# A minibinder against an ArsR family transcriptional regulator

The target, an ArsR family regulator from Oceanospirillales: MNTHQLAKAFKALSNENRLAIYLEILRHREGLLKPDAPQCGGGCMLADIISSLNIGAPTVSHHMKELINADLIEVEKQGKFLLCRINADTQLELEQFFSLSGQIQLESELTPAR

The starting design, a 74-residue minibinder: NKKKKKKEKKERLLELFRRMVEAYAKEKGIDPKRFVDKVVEVFKVALDEDDDEILTEEEVKNIAFFIFFMLSQS

Structure prediction before any mutation:
Amino acid sequence: MNTHQLAKAFKALSNENRLAIYLEILRHREGLLKPDAPQCGGGCMLADIISSLNIGAPTVSHHMKELINADLIEVEKQGKFLLCRINADTQLELEQFFSLSGQIQLESELTPAR
Amino acid sequence: NKKKKKKEKKERLLELFRRMVEAYAKEKGIDPKRFVDKVVEVFKVALDEDDDEILTEEEVKNIAFFIFFMLSQS
């Protein structure tokens, strides 16, 4: 992920609504990674996002397009529902970028690929 | 003068962002020289591409909060 792609991610997350949407999807992924969570992919239904954030559905759809264009999320149609997921490749690159201190990076090298 | 005002706004936003990221890095025990310089460089690219002046102090705070959130995830 180059500097320009990271800058696009920063701009996409600069809007209060887009940040809230992204963090809501991320919260659902973290909940699904708990020991008792289902092992089925860590998605978040669009209807749940709309319900949780009290943002009009057309507004959510517009902001989701911006998040998709920045490679921050993915959307998959499951029947009549839309499943929203964190883009795993982008999330890995963001996590690697933010753990850039020598100490954190050394700890990652001691742990087999995560 | 309009170009000069845009440059001054971008410099103020950059300083705000740098100060917030430095504070977050210190709180997490991260070496601010390596982390802050890298993150600030990315933010400068976002500012340089912000000809429509969409970024404001509130948006800068949102980006800084996202960074703080990401640092808290590890």
């Amino acid at each position: 992920m180059n500097t320009h792609q990271l800058a696009k991610a920063f701009k996409a997350l600069s809007n209060e609504n887009r940040l809230a949407i992204y963090l809501e999807i991320l919260r659902h992924r973290e909940g699904l990674l708990k020991p008792d969570a289902p092992q089925c992919g860590g998605g978040c239904m669009l209807a749940d996002i709309i319900s949780s954030l009290n943002i009009g559905a057309p507004t959510v759809s517009h902001h989701m397009k911006e998040l998709i264009n920045a490679d921050l999320i993915e959307v998959e149609k499951q029947g009549k529902f839309l499943l929203c997921r964190i883009n795993a490749d982008t999330q890995l690159e963001l996590e690697q970028f933010f753990s850039l201190s020598g100490q954190i990076q050394l700890e990652s090298e001691l742990t087999p690929a995560r | 003068n309009k170009k000069k005002k845009k440059k001054e706004k971008k410099e103020r936003l950059l300083e705000l962002f740098r100060r917030m990221v430095e504070a977050y890095a210190k709180e997490k025990g991260i070496d601010p020289k390596r982390f802050v310089d890298k993150v600030v460089e990315v933010f400068k690219v976002a500012l340089d591409e912000d000809d429509d002046e969409i970024l404001t102090e509130e948006e800068v705070k949102n980006i800084a909060f996202f960074i703080f959130f990401m640092l808290s995830q590890s």

The site is largely helical, with a hydrophobic core made of the target's F10, L13, L19, Y22, L94, F97 and F98. The binder's helix 2 runs past the target's T3, A7, F10 and F97, while its helix 3 extends from the target's S14 toward L23 and L26. Along the polar edge, the binder's E49 and D50 meet the target's H4 and K11.

All structures and effects on binding described here are computed and have not been tested by experiment. Each trial makes one or two substitutions in the incumbent, the best design up to that point.

## Helix 2 and its neighbors

Carrying E41Q, the binder is predicted to bind worse than the incumbent, here the starting design. E41, in helix 2, only grazes the target's T3, and glutamine finds no lasting partner. Elsewhere, the binder's V39 leaves the target's F10 and its E49 loses a backbone hydrogen bond to the target's K11, while its F65 reaches the target's L19. Why so mild a substitution has these effects is unclear.

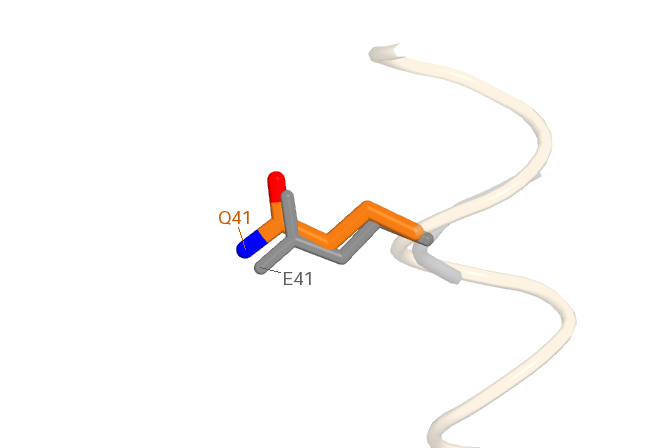
E41Q, with no target residue close enough to draw; in the close-ups, the old side chain is gray, the new one orange and target residues blue. Dashes in these pictures mark polar contacts in a single prediction; the text goes by what most predictions agree on, which may be fewer bonds.

In the computational screen, E41P with E59D is predicted to leave binding about unchanged, and the incumbent stays. P41 makes no stable target contact, while the shorter D59, in helix 3, rests against the target's S14 as glutamate did. The binder's D50 loses its salt bridge to the target's K11. Since proline also removes the charge at position 41, charge loss alone is a doubtful explanation for the previous result.

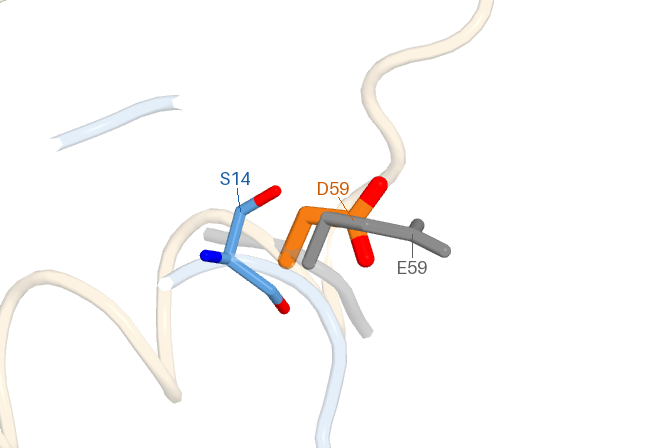
E59D beside the target's S14.

The predicted interaction suffers when V39F is paired with F69I. In helix 2, V39 touches the target's F10 and F97, whereas phenylalanine lies against F97 and F98. In helix 3, F69 covers the target's L23 and L26, but isoleucine only brushes L23. The binder's F35 and M70 also lose contacts. Either crowding at 39 or reduced coverage at 69 could be responsible.

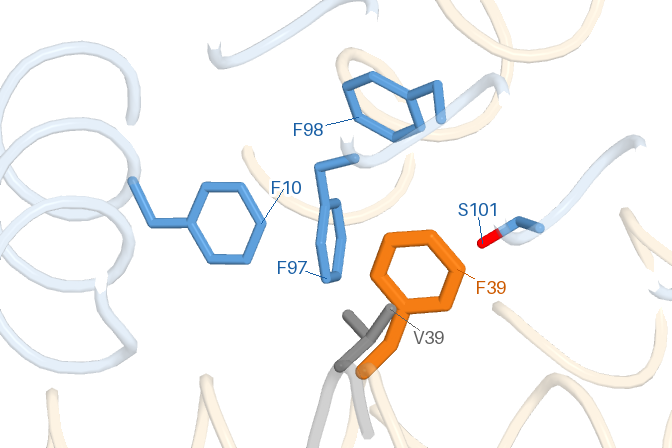
V39F with the target's F10, F97, F98 and S101.

Under V42W, predicted affinity drops sharply. V42 sits in helix 2 among the target's T3, L6, A7, F10 and F97, and with tryptophan there the complex cannot be modeled reliably. A valine so closely surrounded probably leaves no room for a large double ring.

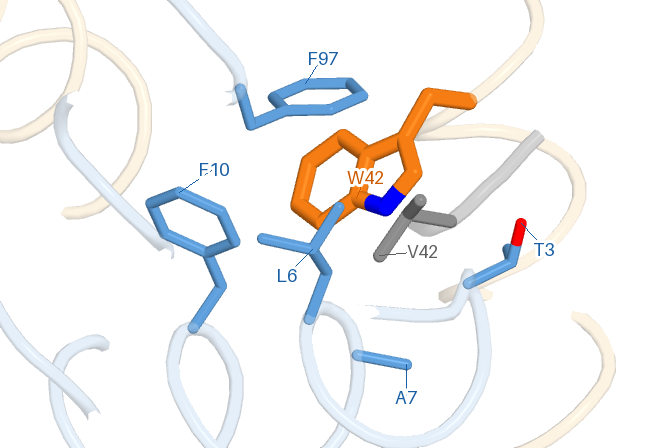
V42W among the target's T3, L6, A7, F10 and F97.

## The hydrophobic core and its borders

For predicted binding, F66Y is strongly detrimental. F66 projects from helix 3 into the target's L13, L19, Y22 and F98. Tyrosine keeps most of these partners but exchanges Y22 for F10, and the binder's V39, V42 and M70 each give up a contact. The likely problem is the added hydroxyl, which needs space and is costly to bury without a hydrogen-bond partner.

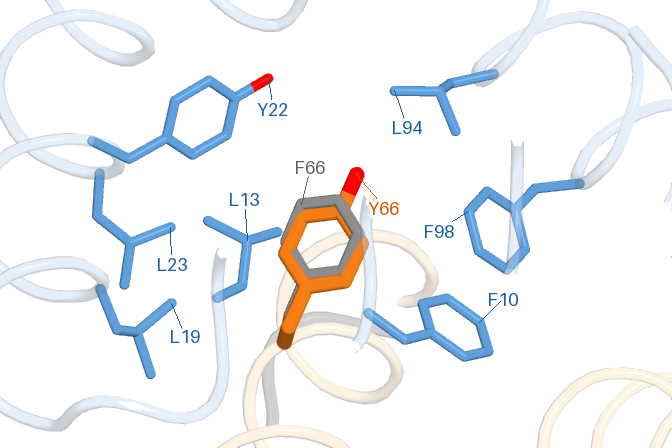
F66Y with nearby target residues, including F10, L13, L19, Y22 and F98.

F17D appears to hurt binding in the model. F17, in helix 1, barely reaches the target's F10, and aspartate makes no consistent contact. Yet the binder shifts on the target, its V39 leaving the target's F10 and F97 as its K38 and V42 move onto F98. F17 may support the helices that form the interface, a role poorly suited to a small charged residue.

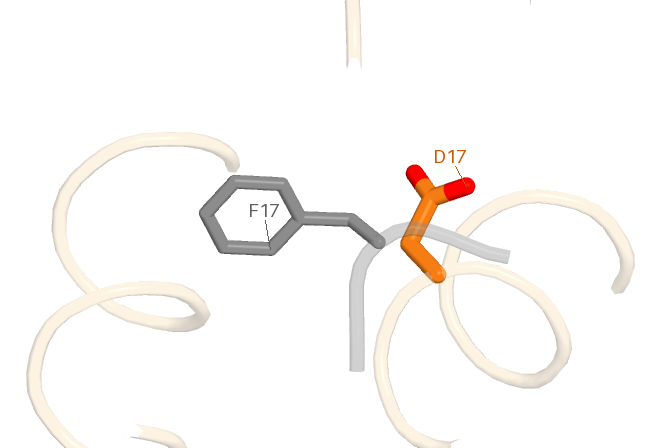
F17D, with the old binder laid onto the new pose and no target residue close enough to draw.

Carrying E58K, the binder is predicted to bind better than the incumbent. E58, in helix 3, has no regular partner on the target, but lysine forms a salt bridge with the target's E16. The binder's F65 also gains the target's L19, although F35, V39 and V42 each shed a hydrophobic contact. Turning a possible repulsion between two acids into an attraction probably accounts for the gain. The E58K design becomes the incumbent.

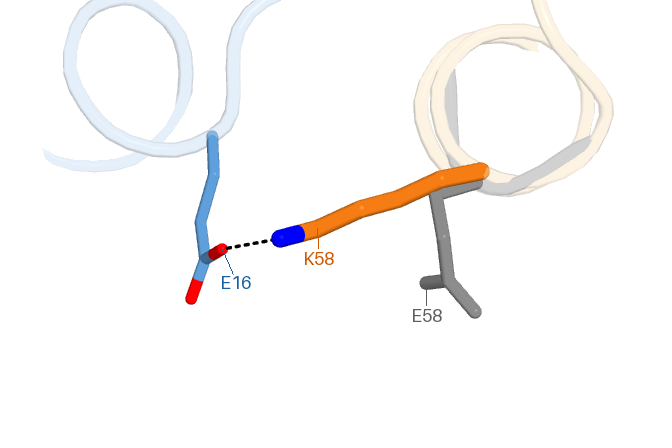
E58K beside the target's E16.

## Helix 3 and the loops

The screen predicts that G29R with N62S weakens binding greatly. Loop position 29 stays clear of the target with either residue. N62, in helix 3, touches the target's S14 and hydrogen-bonds to its backbone; serine keeps both interactions and adds a bond to the backbone of the target's L13. These contacts do not explain the loss. The loop may need glycine's flexibility, but the two substitutions cannot be separated.

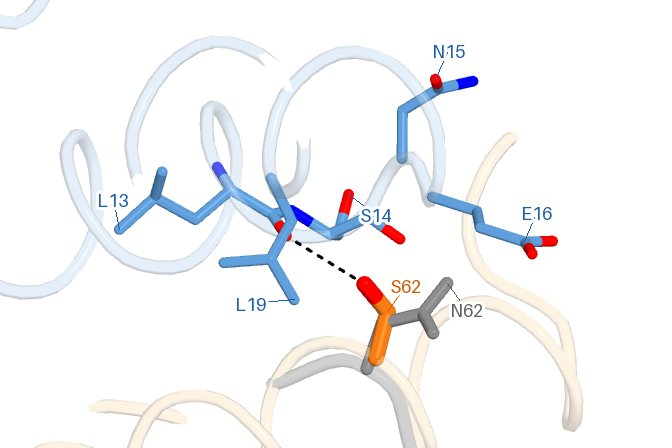
N62S with the target's L13, S14, N15, E16 and L19.

The modeled interaction suffers badly under F43Y with I67G. F43, in helix 2, lies at the fringe of the target's F10, while I67, in helix 3, presses against the target's F10 and F98. The variant has no dependable binding pose. Glycine would leave a cavity and loosen the helix, though the new hydroxyl at 43 could also contribute.

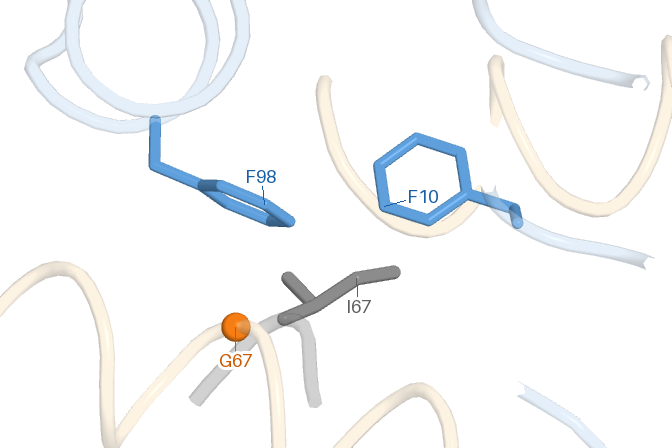
I67G with the target's F10 and F98.

Under D50A with I63P, predicted affinity falls steeply. In the incumbent, loop residue D50 forms a salt bridge with the target's K11, and I63 packs against the target's F10 and S14. No convincing complex emerges for the variant. Alanine cannot pair with lysine, and proline is likely to distort helix 3 where it meets the target, so either could do harm.

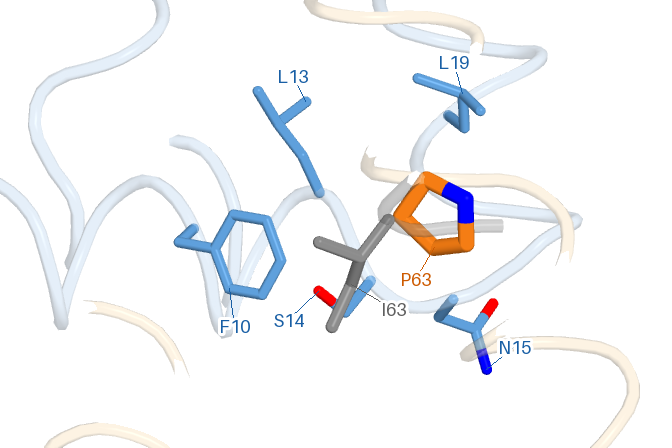
I63P with the target's F10, L13, S14, N15 and L19.

For predicted binding, D31E with I67M is highly detrimental. Loop residue D31 has no stable target contact, whereas the longer glutamate reaches the target's Q105. M67 retains the target's F98 but loses F10. Flexible methionine may fill this space less well than branched isoleucine, although the pairing leaves that uncertain.

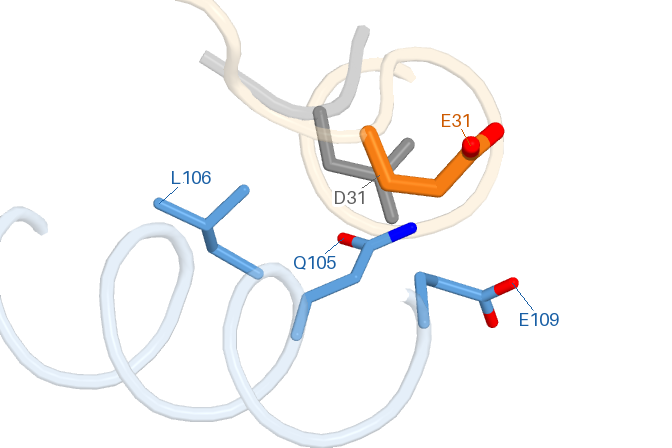
D31E near the target's Q105, L106 and E109.

E41R with I67F seems, by prediction, to hurt binding severely. The substitutions reverse a charge near the target's T3 and put a bulky ring where isoleucine meets the target's F10 and F98. The model cannot place this binder with confidence. Crowding at 67 is plausible, but a contribution from position 41 cannot be excluded.

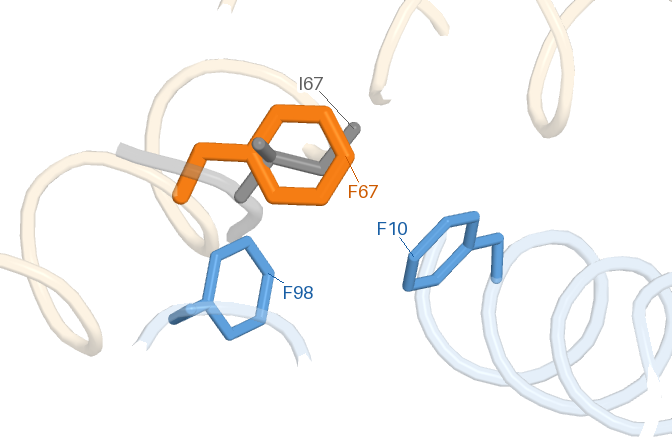
I67F with the target's F10 and F98.

## Around the target's F97 and F98

Carrying V39A, the binder is predicted to bind far worse than the incumbent. Valine rests on the target's F97, while alanine loses that contact and only skims F10. The binder's F35 regains the target's F98, and its F65 leaves L19. This single substitution suggests that position 39 needs enough hydrophobic bulk to reach the target's aromatic rings.

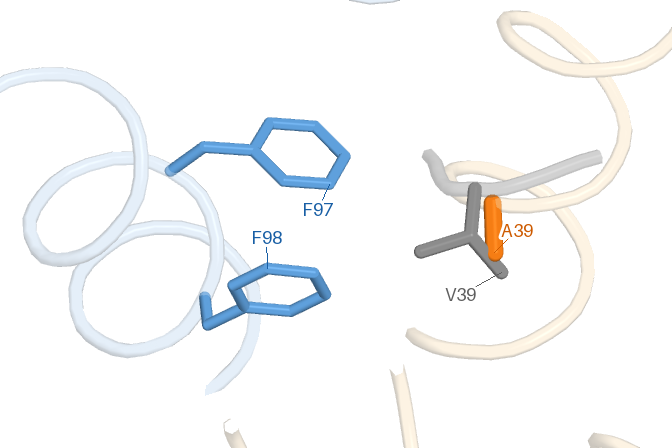
V39A with the target's F97 and F98.

In the screen, D31N is predicted to make little difference to binding, and it is not kept. Neither aspartate nor asparagine at this loop position holds on to the target, and a few hydrophobic contacts rearrange elsewhere. The charge appears dispensable. This makes I67M the likelier culprit in the earlier D31E pair, though asparagine is not a direct test of glutamate.

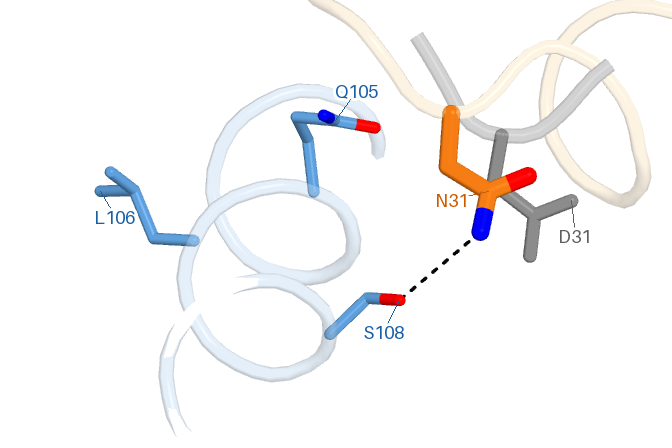
D31N near the target's Q105, L106 and S108.

The predicted interaction suffers heavily when V42L accompanies L71Y. In the incumbent, V42 fits against the target's L6, A7 and F10, and L71, in helix 3, touches the target's F98. Enlarging both leaves no credible bound structure. The result agrees with the tight space inferred from V42W, but tyrosine at 71 may share the responsibility.

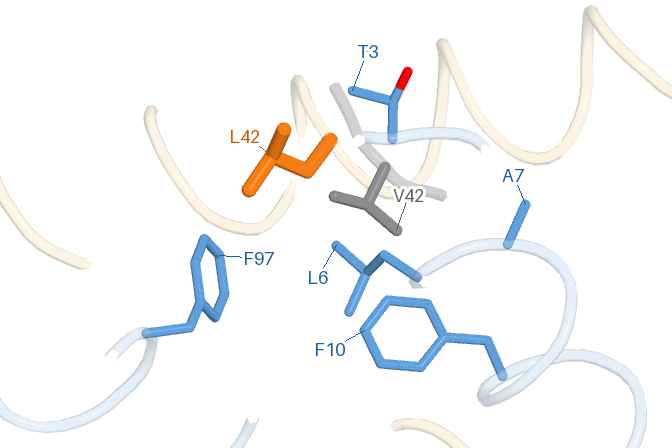
V42L among the target's T3, L6, A7, F10 and F97.

## The rim and the ends of the binder

Under D50W with N62E, predicted affinity moves far downward. The binder's D50 normally pairs with the target's K11, and its N62 bonds to the backbone of the target's S14; the variant's placement is too uncertain to assign contacts. Tryptophan cannot form the salt bridge, while glutamate lacks asparagine's hydrogen-bond donor and brings negative charge near the target's E16. Their separate costs are unknown.

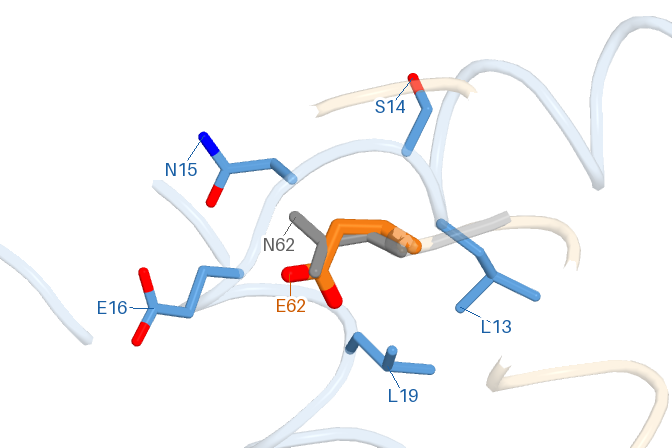
N62E with the target's L13, S14, N15, E16 and L19.

For predicted binding, F69Y with S74Q is beneficial. Y69 covers the target's L23 and L26 just as phenylalanine did. At the binder's C-terminus, S74 has no persistent contact, whereas glutamine lightly touches the target's E95, F98, S99 and L100. The binder's F65 leaves the target's L19. Position 69 may be exposed enough to accommodate a hydroxyl, but neither substitution can be credited alone. Both join E58K in the new incumbent.

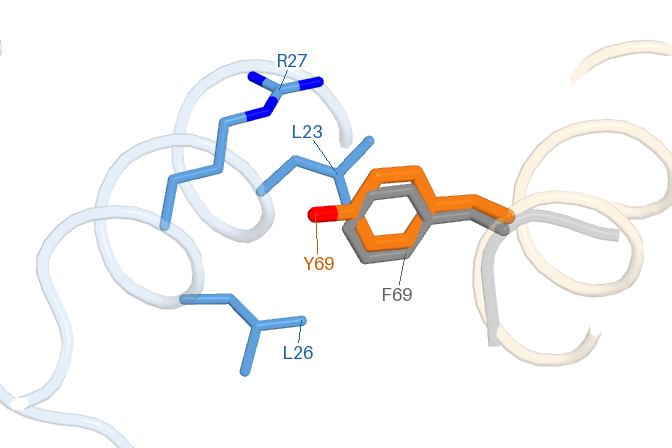
F69Y with the target's L23, L26 and R27.

E8K seems not to matter for predicted binding, and the incumbent stands. Position 8 lies in the binder's helix 1 and makes no sustained target contact with either charge. The same reversal helped at position 58, presumably because there the lysine has an acidic partner within reach.

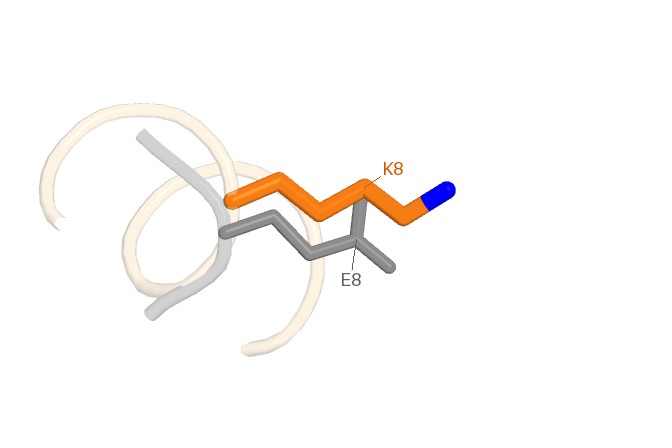
E8K, with no target residue close enough to draw.

Carrying E49L, the binder is predicted to bind much like the incumbent, which is retained. E49, in helix 2, hydrogen-bonds to the target's H4, and leucine packs against that histidine instead. The backbone hydrogen bond to the target's K11 survives, though the binder's A46 loses touch with K11. Nonpolar contact may compensate for the lost side-chain bond.

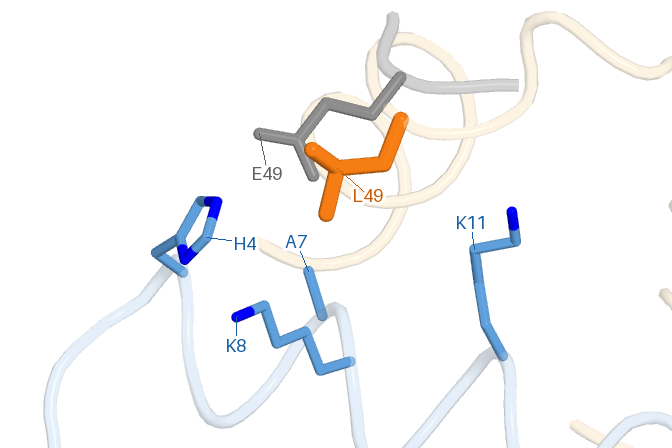
E49L with the target's H4, A7, K8 and K11.

## The complex as a whole

The best design carries E58K, F69Y and S74Q. It is predicted to bind far better than the starting design, and its interface is modeled with confidence.

Its sequence is: NKKKKKKEKKERLLELFRRMVEAYAKEKGIDPKRFVDKVVEVFKVALDEDDDEILTEKEVKNIAFFIFYMLSQQ

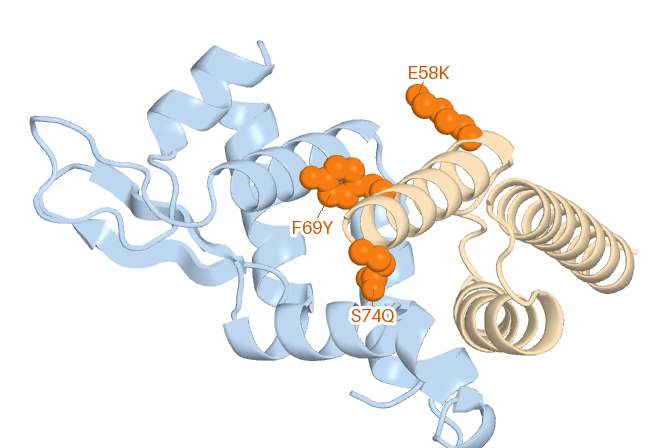
The final complex, with the target pale blue, the binder pale orange and the side chains that differ from the start as orange spheres.

## What this target wants from a binder

The predictions favor a closely fitted hydrophobic center. On the binder's helix 2, valine suits both position 39, against the target's F97, and position 42, against its L6, A7, F10 and F97. On helix 3, they favor phenylalanine at 66, without a hydroxyl, in the pocket formed by the target's L13, L19, Y22 and F98. The binder's I63 and I67 cover the target's F10 and are best kept, as is N62 beside the target's S14, although all three were changed only in pairs.

At the rim, the predictions favor lysine at binder position 58, opposite the target's E16, and an aromatic ring at 69 over the target's L23 and L26, with tyrosine favored in combination with Q74. The binder's D50 complements the target's K11, but that salt bridge can lapse without a net penalty. Binder positions 8, 31 and 49 each tolerate the single substitution tried there.

The changes to avoid, according to the models, are shrinking the binder's V39, adding bulk at V42, burying a hydroxyl at 66 and replacing the supporting F17 with aspartate. E41Q is also disfavored, for unclear reasons, and proline or glycine in the contact face of helix 3 is a likely liability.